A binder at this site had to cover exposed aromatic and aliphatic side chains, accommodate the many arginines and lysines around them, and satisfy the backbone of an open strand edge. The target was the protein component of ribonuclease P from Burkholderiaceae.

Target sequence: MSAVRSPAEGAVEPGANPSQTKAAFPKAARLLKTDEFSSVFRLRPWRRSAHFVIYGKPTGESARLGLVIGKKYAPRAVTRNLVKRLARDQFRLRRAEFAGYDLLLRQHTRFDKKALPSAASAPLAAMCAAEIRELLDRAVREIARRASKPASE

The starting design was a 93-residue minibinder that met the target with its first and third helices, a loop and a short terminal strand.

Starting sequence: NSEKEFAKKLLNVADGLLIAIEYEIEGLGEKAAELKKAYEKLKKKYEEYKEELKKIKEDDNEGYEKLQEKIEKLIKELEIEAMGTDEDVEWEQ

Here is the predicted structure of the unmutated complex.
């Protein structure tokens, strides 16, 4: 009963106790996550809008969108969730346009509180949607520009 | 030595975040004064930890692990300055 069941059934690790998940996180997996973060930020940002900045990294794989909408610039969770939803919705509709790249969208400036009496107001949503659309349009142009460059660049 | 290599990779992450802050300073122009001061402080820590790595004996794994902890704290400080948060990036697939 050795070769047929080795190590599939007898060696299946018991699921980690939920209380141990973070404590058992291996250094190798942590390093891979850390290295992934740094690889995008070593690149010059592609474009800035009034409140956001977009980065791109070639991967040769289907596109992903990374979001950094932090408490420093958007203190209210409802605001952060609104921005993230707007970005995800636009990205999903246009995902094929970004093939071969990871994109990262980051907020760099607080919203004007006077212009935004509600944390999730229609004016805020319209402004963010317009900025995100502009940045995604610019990312498409940058991808096209890179596709037309000589191989040495 | 795997602990030395891990510390080197952490320093490489810190260097990438310093580069990101340099780009942010460029983008802010005249508004960058506070960020520039934070950058100089954090870059000094980065350089100090690079030198500390060279001084740790090859078989001193405890020394490397203590340095790793310092660098991980530095990385969190850098993430706040570079990105406005030390939380993980949320990826949409």
């Amino acid at each position: 009963m050795s070769a047929v069941r080795s190590p599939a059934e007898g060696a299946v690790e018991p699921g980690a106790n939920p209380s141990q998940t973070k404590a058992a996180f291996p250094k190798a997996a942590r390093l891979l996550k850390t290295d992934e973060f740094s690889s995008v930020f070593r690149l010059r940002p592609w474009r800035r809008s009034a409140h956001f900045v977009i980065y791109g990294k070639p991967t040769g794989e289907s596109a992903r969108l990374g979001l950094v909408i932090g408490k420093k610039y958007a203190p209210r969770a409802v605001t952060r969730n609104l921005v993230k939803r707007l970005a995800r919705d636009q990205f999903r509709l246009r995902r094929a346009e970004f093939a071969g790249y990871d994109l990262l969208l980051r907020q760099h400036t607080r919203f004007d509180k006077k212009a935004l009496p509600s944390a999730a107001s229609a004016p805020l949503a319209a402004m963010c949607a317009a900025e995100i659309r502009e940045l995604l349009d610019r990312a498409v142009r940058e991808i096209a520009r890179r596709a037309s460059k000589p191989a040495s660049e | 030595n795997s602990e030395k290599e891990f510390a080197k990779k952490l320093l490489n992450v810190a260097d990438g975040l310093l580069i990101a802050i340099e780009y942010e300073i460029e983008g802010l122009g005249e508004k960058a004064a506070e960020l520039k001061k934070a950058y100089e402080k954090l870059k000094k820590k980065y350089e100090e930890y690079k030198e500390e790595l060279k001084k740790i004996k090859e078989d001193d794994n405890e020394g490397y692990e203590k340095l790793q902890e310092k660098i991980e704290k530095l990385i969190k400080e850098l993430e706040i300055e570079a990105m406005g948060t030390d939380e993980d990036v949320e990826w949409e697939q």

All structures and outcomes here were computed predictions, and none came from an experiment. Each mutant was made from, and compared with, the best design so far, called the template. Mutations always refer to the binder.

## Mutant 1: p.Glu3Leu

The predicted binding call for p.Glu3Leu was essentially no change. Glu3, near the start of the first helix, had formed a salt bridge with target Lys27, whereas leucine found no lasting partner. Other contacts shifted, with binder Leu10 replacing Lys9 against target Leu31. The salt bridge appeared dispensable, and the starting design remained the template.

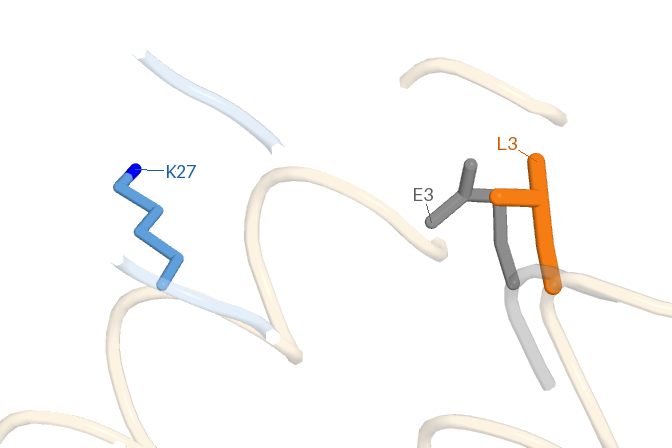
The p.Glu3Leu site beside target Lys27, with the old side chain in gray, the new one in orange and the target in blue. Each close-up shows one of several predicted models, with close polar atoms joined by dashes; the discussion ignores those that don't recur across predictions.

## Mutant 2: p.Gly27Tyr

Carrying p.Gly27Tyr, the binder was predicted to interact far more strongly than the template did. Gly27, in the first helix, had only grazed target Arg48, while tyrosine lay against it. An aromatic ring suits the flat, charged end of arginine, which may explain why the design improved even as binder Glu3 and Glu72 lost their salt bridges. This mutant became the template.

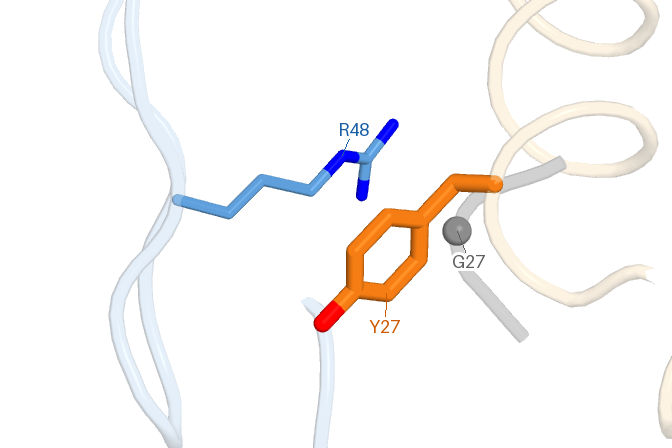
The p.Gly27Tyr site with target Arg48.

## Mutant 3: p.Ala82Leu

On this prediction, p.Ala82Leu made binding stronger. Ala82, in the third helix, had held target Arg106 through a backbone hydrogen bond. Leucine kept that bond and also nestled against target Phe41 and Arg106, probably burying nonpolar surface that a methyl group could not reach. The mutation was carried forward alongside Tyr27.

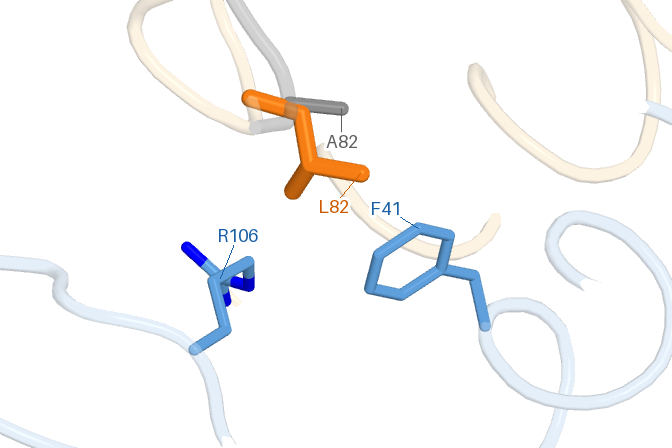
The p.Ala82Leu site with target Phe41 and Arg106.

## Mutant 4: p.Lys9Tyr

The modelled affinity of the p.Lys9Tyr mutant seemed lower than the template's. Lys9, in the first helix, had rested on target Leu31. Tyrosine instead met target Thr21, Phe25 and Ala28 and hydrogen-bonded to Asp35. Meanwhile binder Phe6 left target Leu31, and binder Val13 left target Thr34, so the new contacts may have come at the cost of a better-seated helix. Lys9 was kept.

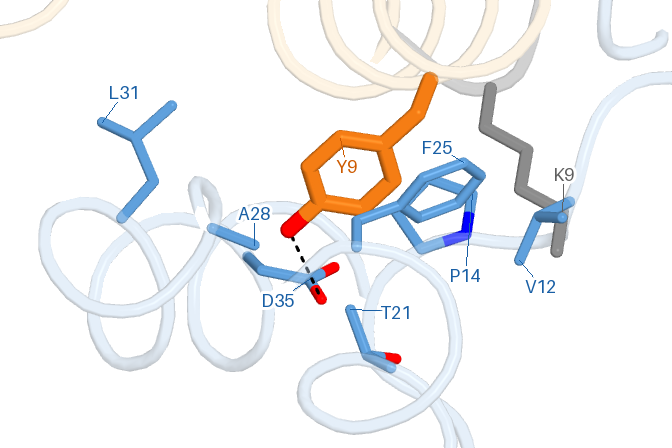
The p.Lys9Tyr site with target residues including Thr21, Phe25, Ala28, Leu31 and Asp35.

## Mutant 5: p.Glu3Gln

Against the target, p.Glu3Gln made for a binder of about the same predicted strength. In this template Glu3 only brushed target Gln20, and its neutral counterpart made no steady contact. As with leucine, removing the charge seemed to matter little, and the template stood.

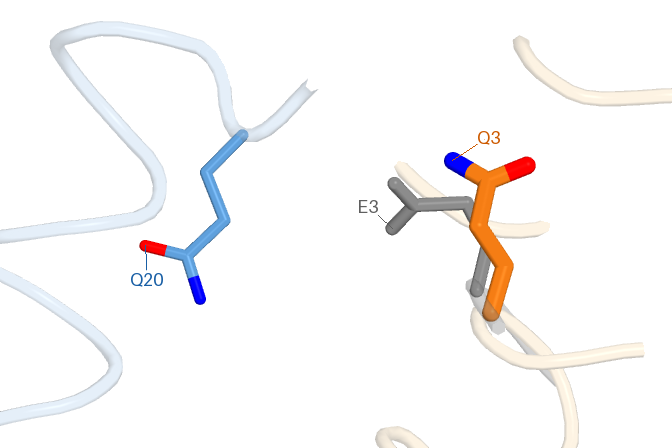
The p.Glu3Gln site with target Gln20.

## Mutant 6: p.Asp86Ile

The computed call for p.Asp86Ile was a loss of binding. Neither residue at this loop position held a steady contact with the target, so the contacts did not explain the result. Aspartate often suits exposed turns better than a hydrophobic, branched residue does, making loop shape one possible cause. Asp86 stayed.

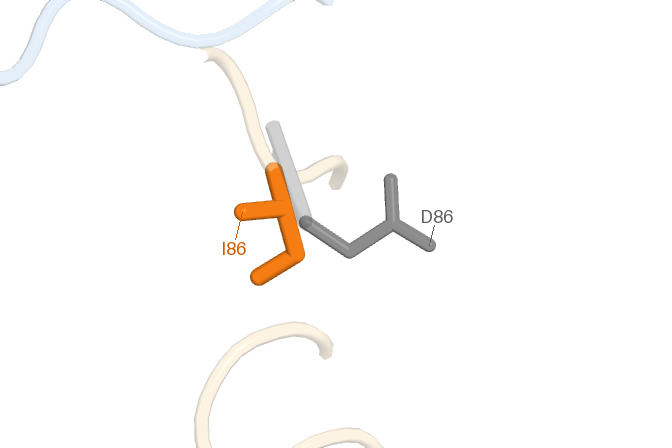
The p.Asp86Ile site, with no target residue close enough to be drawn.

## Mutant 7: p.Gly84Ser

With p.Gly84Ser, the binder formed a far weaker predicted interaction than the template. Gly84, in the loop after the third helix, had made backbone-to-backbone hydrogen bonds with target Lys71 and Lys72. Serine lost these and leaned on target Gly70, while binder Leu82 lost its hold on target Arg106. Glycine can adopt backbone angles that strain other residues, and the loop probably depended on that freedom. The mutation was dropped.

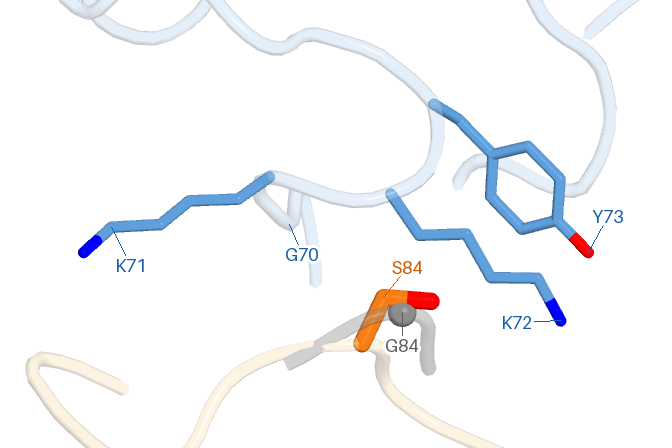
The p.Gly84Ser site with target Gly70, Lys71, Lys72 and Tyr73.

## Mutant 8: p.Gly84Pro

As predicted, binding became far weaker with p.Gly84Pro. The mutant could not be placed reliably on the target, so no new contacts could be read. Proline restricts the backbone and lacks an amide hydrogen, and either feature could have disrupted the pairing with target Lys71 and Lys72. Together with serine, it pointed to a need for glycine, which was retained.

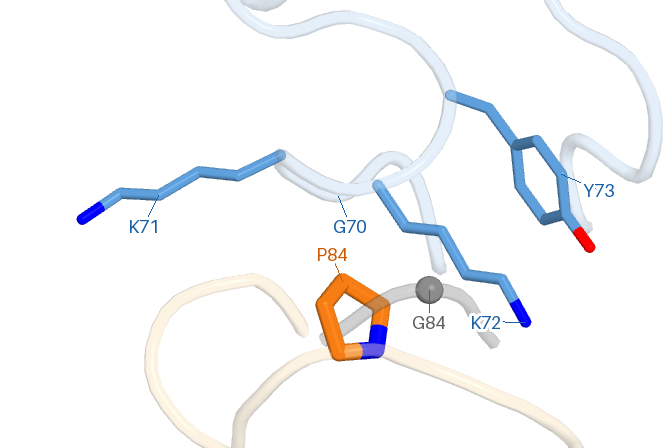
The p.Gly84Pro site with the target loop from Gly70 to Tyr73.

## Mutant 9: p.Trp91Tyr

Compared with the template, the p.Trp91Tyr mutant appeared to have lower computed affinity. Trp91, on the binder's strand, had hydrogen-bonded to target Glu36 and sat among target Phe37, Val40, Arg64, Leu65, Gly66 and Asp102. Tyrosine kept most of these neighbours but lost Val40 and the hydrogen bond. The larger indole probably filled the site better and placed its donor more suitably, and Trp91 remained.

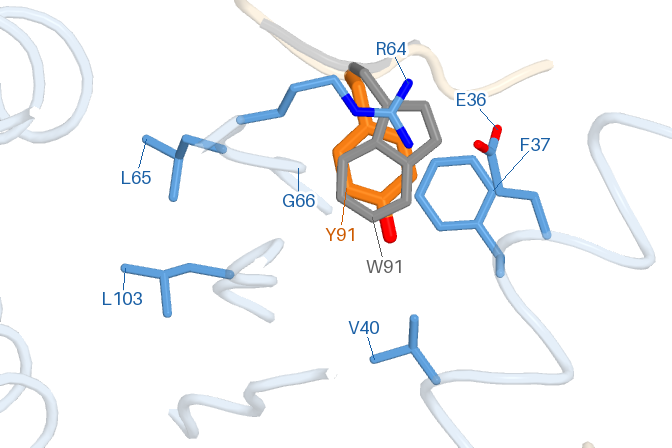
The p.Trp91Tyr site with target residues including Glu36, Phe37, Val40 and Arg64.

## Mutant 10: p.Ala20Gly

Against the target, p.Ala20Gly made for a far better predicted binder. Ala20, in the first helix, had pressed on target Phe41, which glycine scarcely touched. Binder Asp15 gained close contact with target Arg42, while binder Leu82 lost its packing against target Arg106. Glycine usually destabilizes a helix, but removing the methyl group may have relieved crowding and let this one settle closer. This mutant became the template, retaining Tyr27 and Leu82.

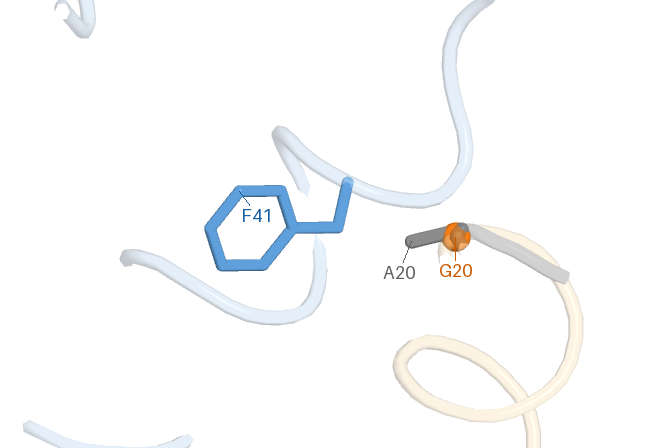
The p.Ala20Gly site with target Phe41.

## Mutant 11: p.Ser2Gly

For p.Ser2Gly, the predicted binding call was no real change. Ser2 had no steady partner, and glycine made only glancing contact with target Met1, Ser2 and Arg5. This tip of the first helix seemed to contribute little, and the mutation was not kept.

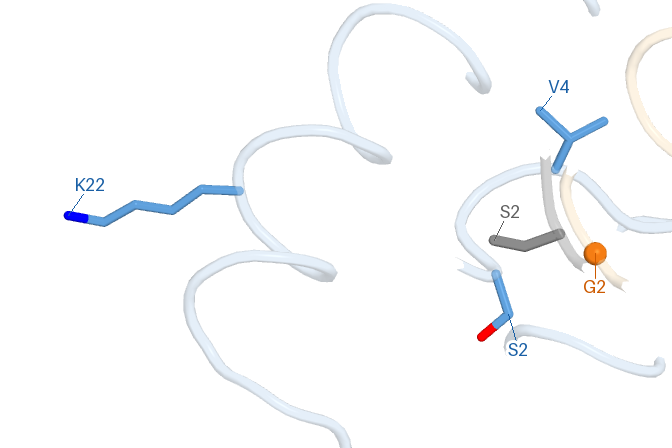
The p.Ser2Gly site with target Ser2, Val4 and Lys22.

## Mutant 12: p.Gly20Ile

Bearing p.Gly20Ile, the binder had a far weaker modelled interaction than the template. Gly20 had sat just within reach of target Phe41, but with isoleucine no dependable bound arrangement emerged. Glycine had now outranked both alanine and isoleucine, suggesting that the target left little room for a side chain here. Gly20 stayed.

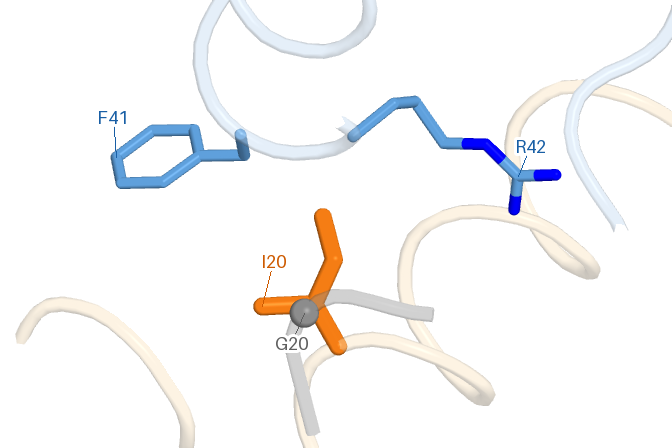
The p.Gly20Ile site with target Phe41 and Arg42.

## Mutant 13: p.Val89Pro

On this prediction, p.Val89Pro left binding much as it was. Val89, in the loop leading into the binder's strand, had touched target Phe37 and Val68. Proline kept only Phe37, while binder Asp88 gained a salt bridge with target Arg30. Unlike position 84, this part of the loop apparently tolerated a constrained backbone. The template was unchanged.

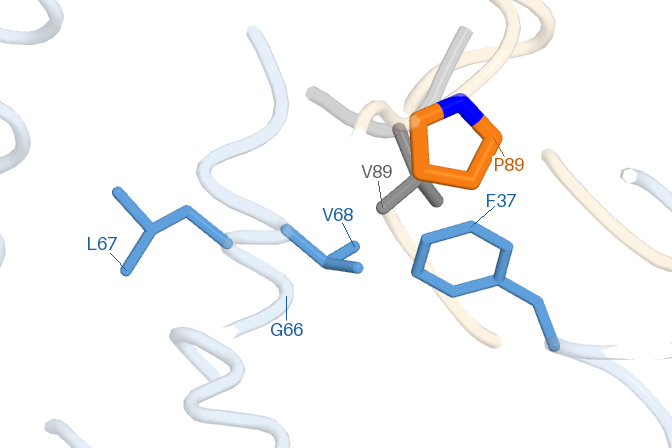
The p.Val89Pro site with target Phe37, Gly66, Leu67 and Val68.

## Mutant 14: p.Glu26Gln

The expected affinity of the p.Glu26Gln mutant seemed level with the template's. Glu26, in the first helix, had formed a salt bridge with target Arg44, which glutamine only skimmed. Water competes well for exposed charges, so this pair may have offered little net benefit. Glu26 was retained.

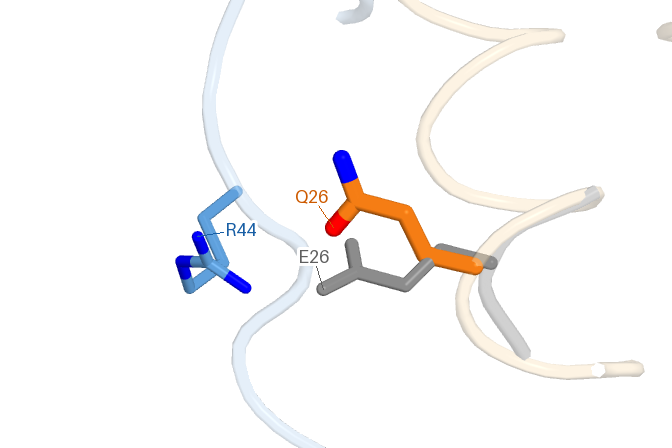
The p.Glu26Gln site with target Arg44.

## Mutant 15: p.Phe6Glu

Against the target, p.Phe6Glu gave a binder of roughly unchanged computed strength. Phe6 had lain against target Lys27 and Leu31, whereas glutamate hardly reached Leu31. Binder Lys9 also lost that leucine, while binder Asp88 and Glu92 gained contacts with target Arg30 and Leu67, respectively. Either the ring added little or the other shifts compensated. The template stood.

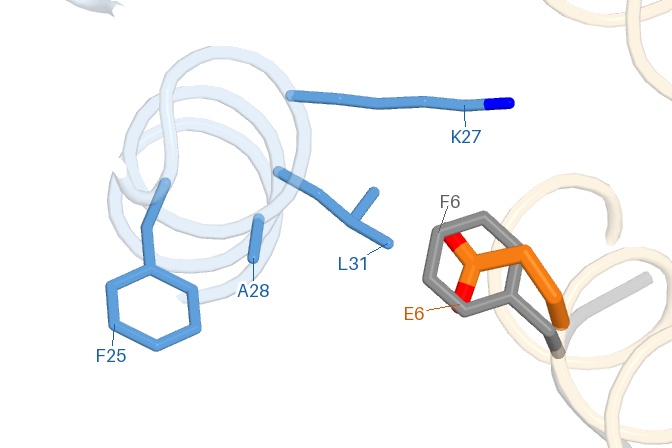
The p.Phe6Glu site with target Phe25, Lys27, Ala28 and Leu31.

## Mutant 16: p.Gln93Thr

The modelled binding call for p.Gln93Thr was neither a gain nor a loss. Both side chains, at the binder's last position, rested against target Arg64, suggesting that this contact did not need glutamine's length or amide. The mutation was not carried forward.

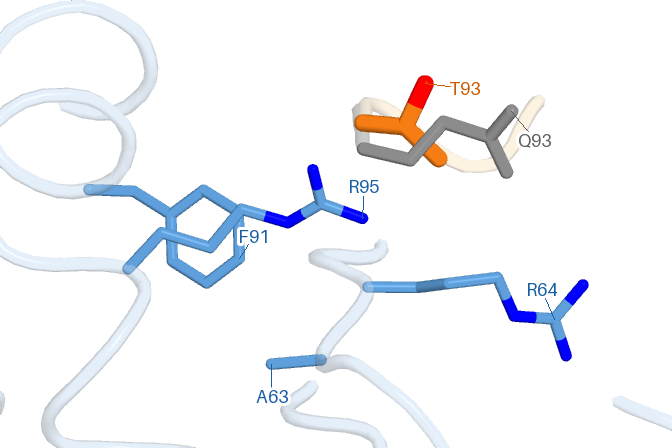
The p.Gln93Thr site with target Ala63, Arg64, Phe91 and Arg95.

## Mutant 17: p.Leu17Trp

Carrying p.Leu17Trp, the binder formed a predicted interaction that about matched the template's. Leu17, in the first helix, had contacted target Phe41. Tryptophan kept that contact, extended to target Phe37 and Ser38, and hydrogen-bonded to target Thr34. However, binder Leu10, Val13 and Asp15 lost packing against target Leu31, Ser38 and Arg42, respectively, which may have offset the gains. Leu17 stayed.

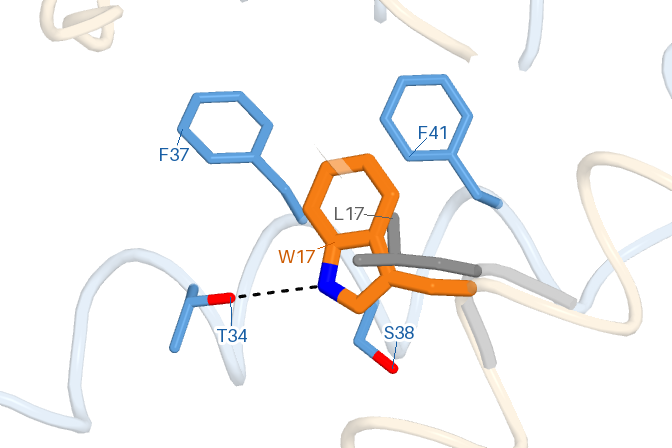
The p.Leu17Trp site with target Thr34, Phe37, Ser38 and Phe41.

## The resulting design

The best design combined p.Ala20Gly, p.Gly27Tyr and p.Ala82Leu. Its interface was modelled with confidence, and its predicted binding was far better than that of the starting design.

Final sequence: NSEKEFAKKLLNVADGLLIGIEYEIEYLGEKAAELKKAYEKLKKKYEEYKEELKKIKEDDNEGYEKLQEKIEKLIKELEIELMGTDEDVEWEQ

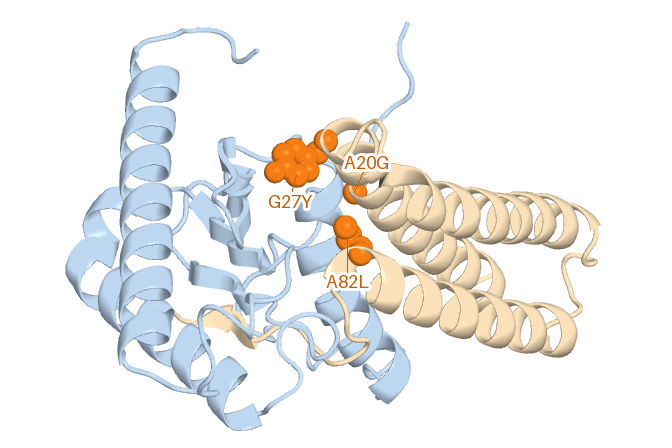
The whole final complex, with the target in pale blue, the binder in pale orange and the side chains that differ from the start as orange spheres.

## What the target wanted from a binder

The predictions favored side chains sized to the space around target Phe37 and Phe41. Binder Leu17, Leu82 and Met83 supplied nonpolar cover, while position 20 did best with glycine. They also favored tyrosine at binder position 27 against target Arg48, glycine at 84 for backbone pairing with target Lys71 and Lys72, and tryptophan at 91 to reach target Val40 and hydrogen-bond to Glu36.

Acidic residues complemented the basic surroundings: binder Asp15 paired with target Arg42, binder Glu24 with target Arg48 and Arg106, and binder Glu92 with target Arg88 and Arg92. The backbone of Glu92 also bonded to the target's strand at Leu65. These positions were not mutated, so their individual worth remained unknown, and the charges at binder positions 3 and 26 appeared dispensable.

The mutations tried at binder positions 2, 6, 17, 89 and 93 made little predicted difference. The predictions argued against bulk at position 20, replacing Gly84, shrinking Trp91 to tyrosine, isoleucine at 86, and tyrosine at 9, despite the extra contacts that ring made.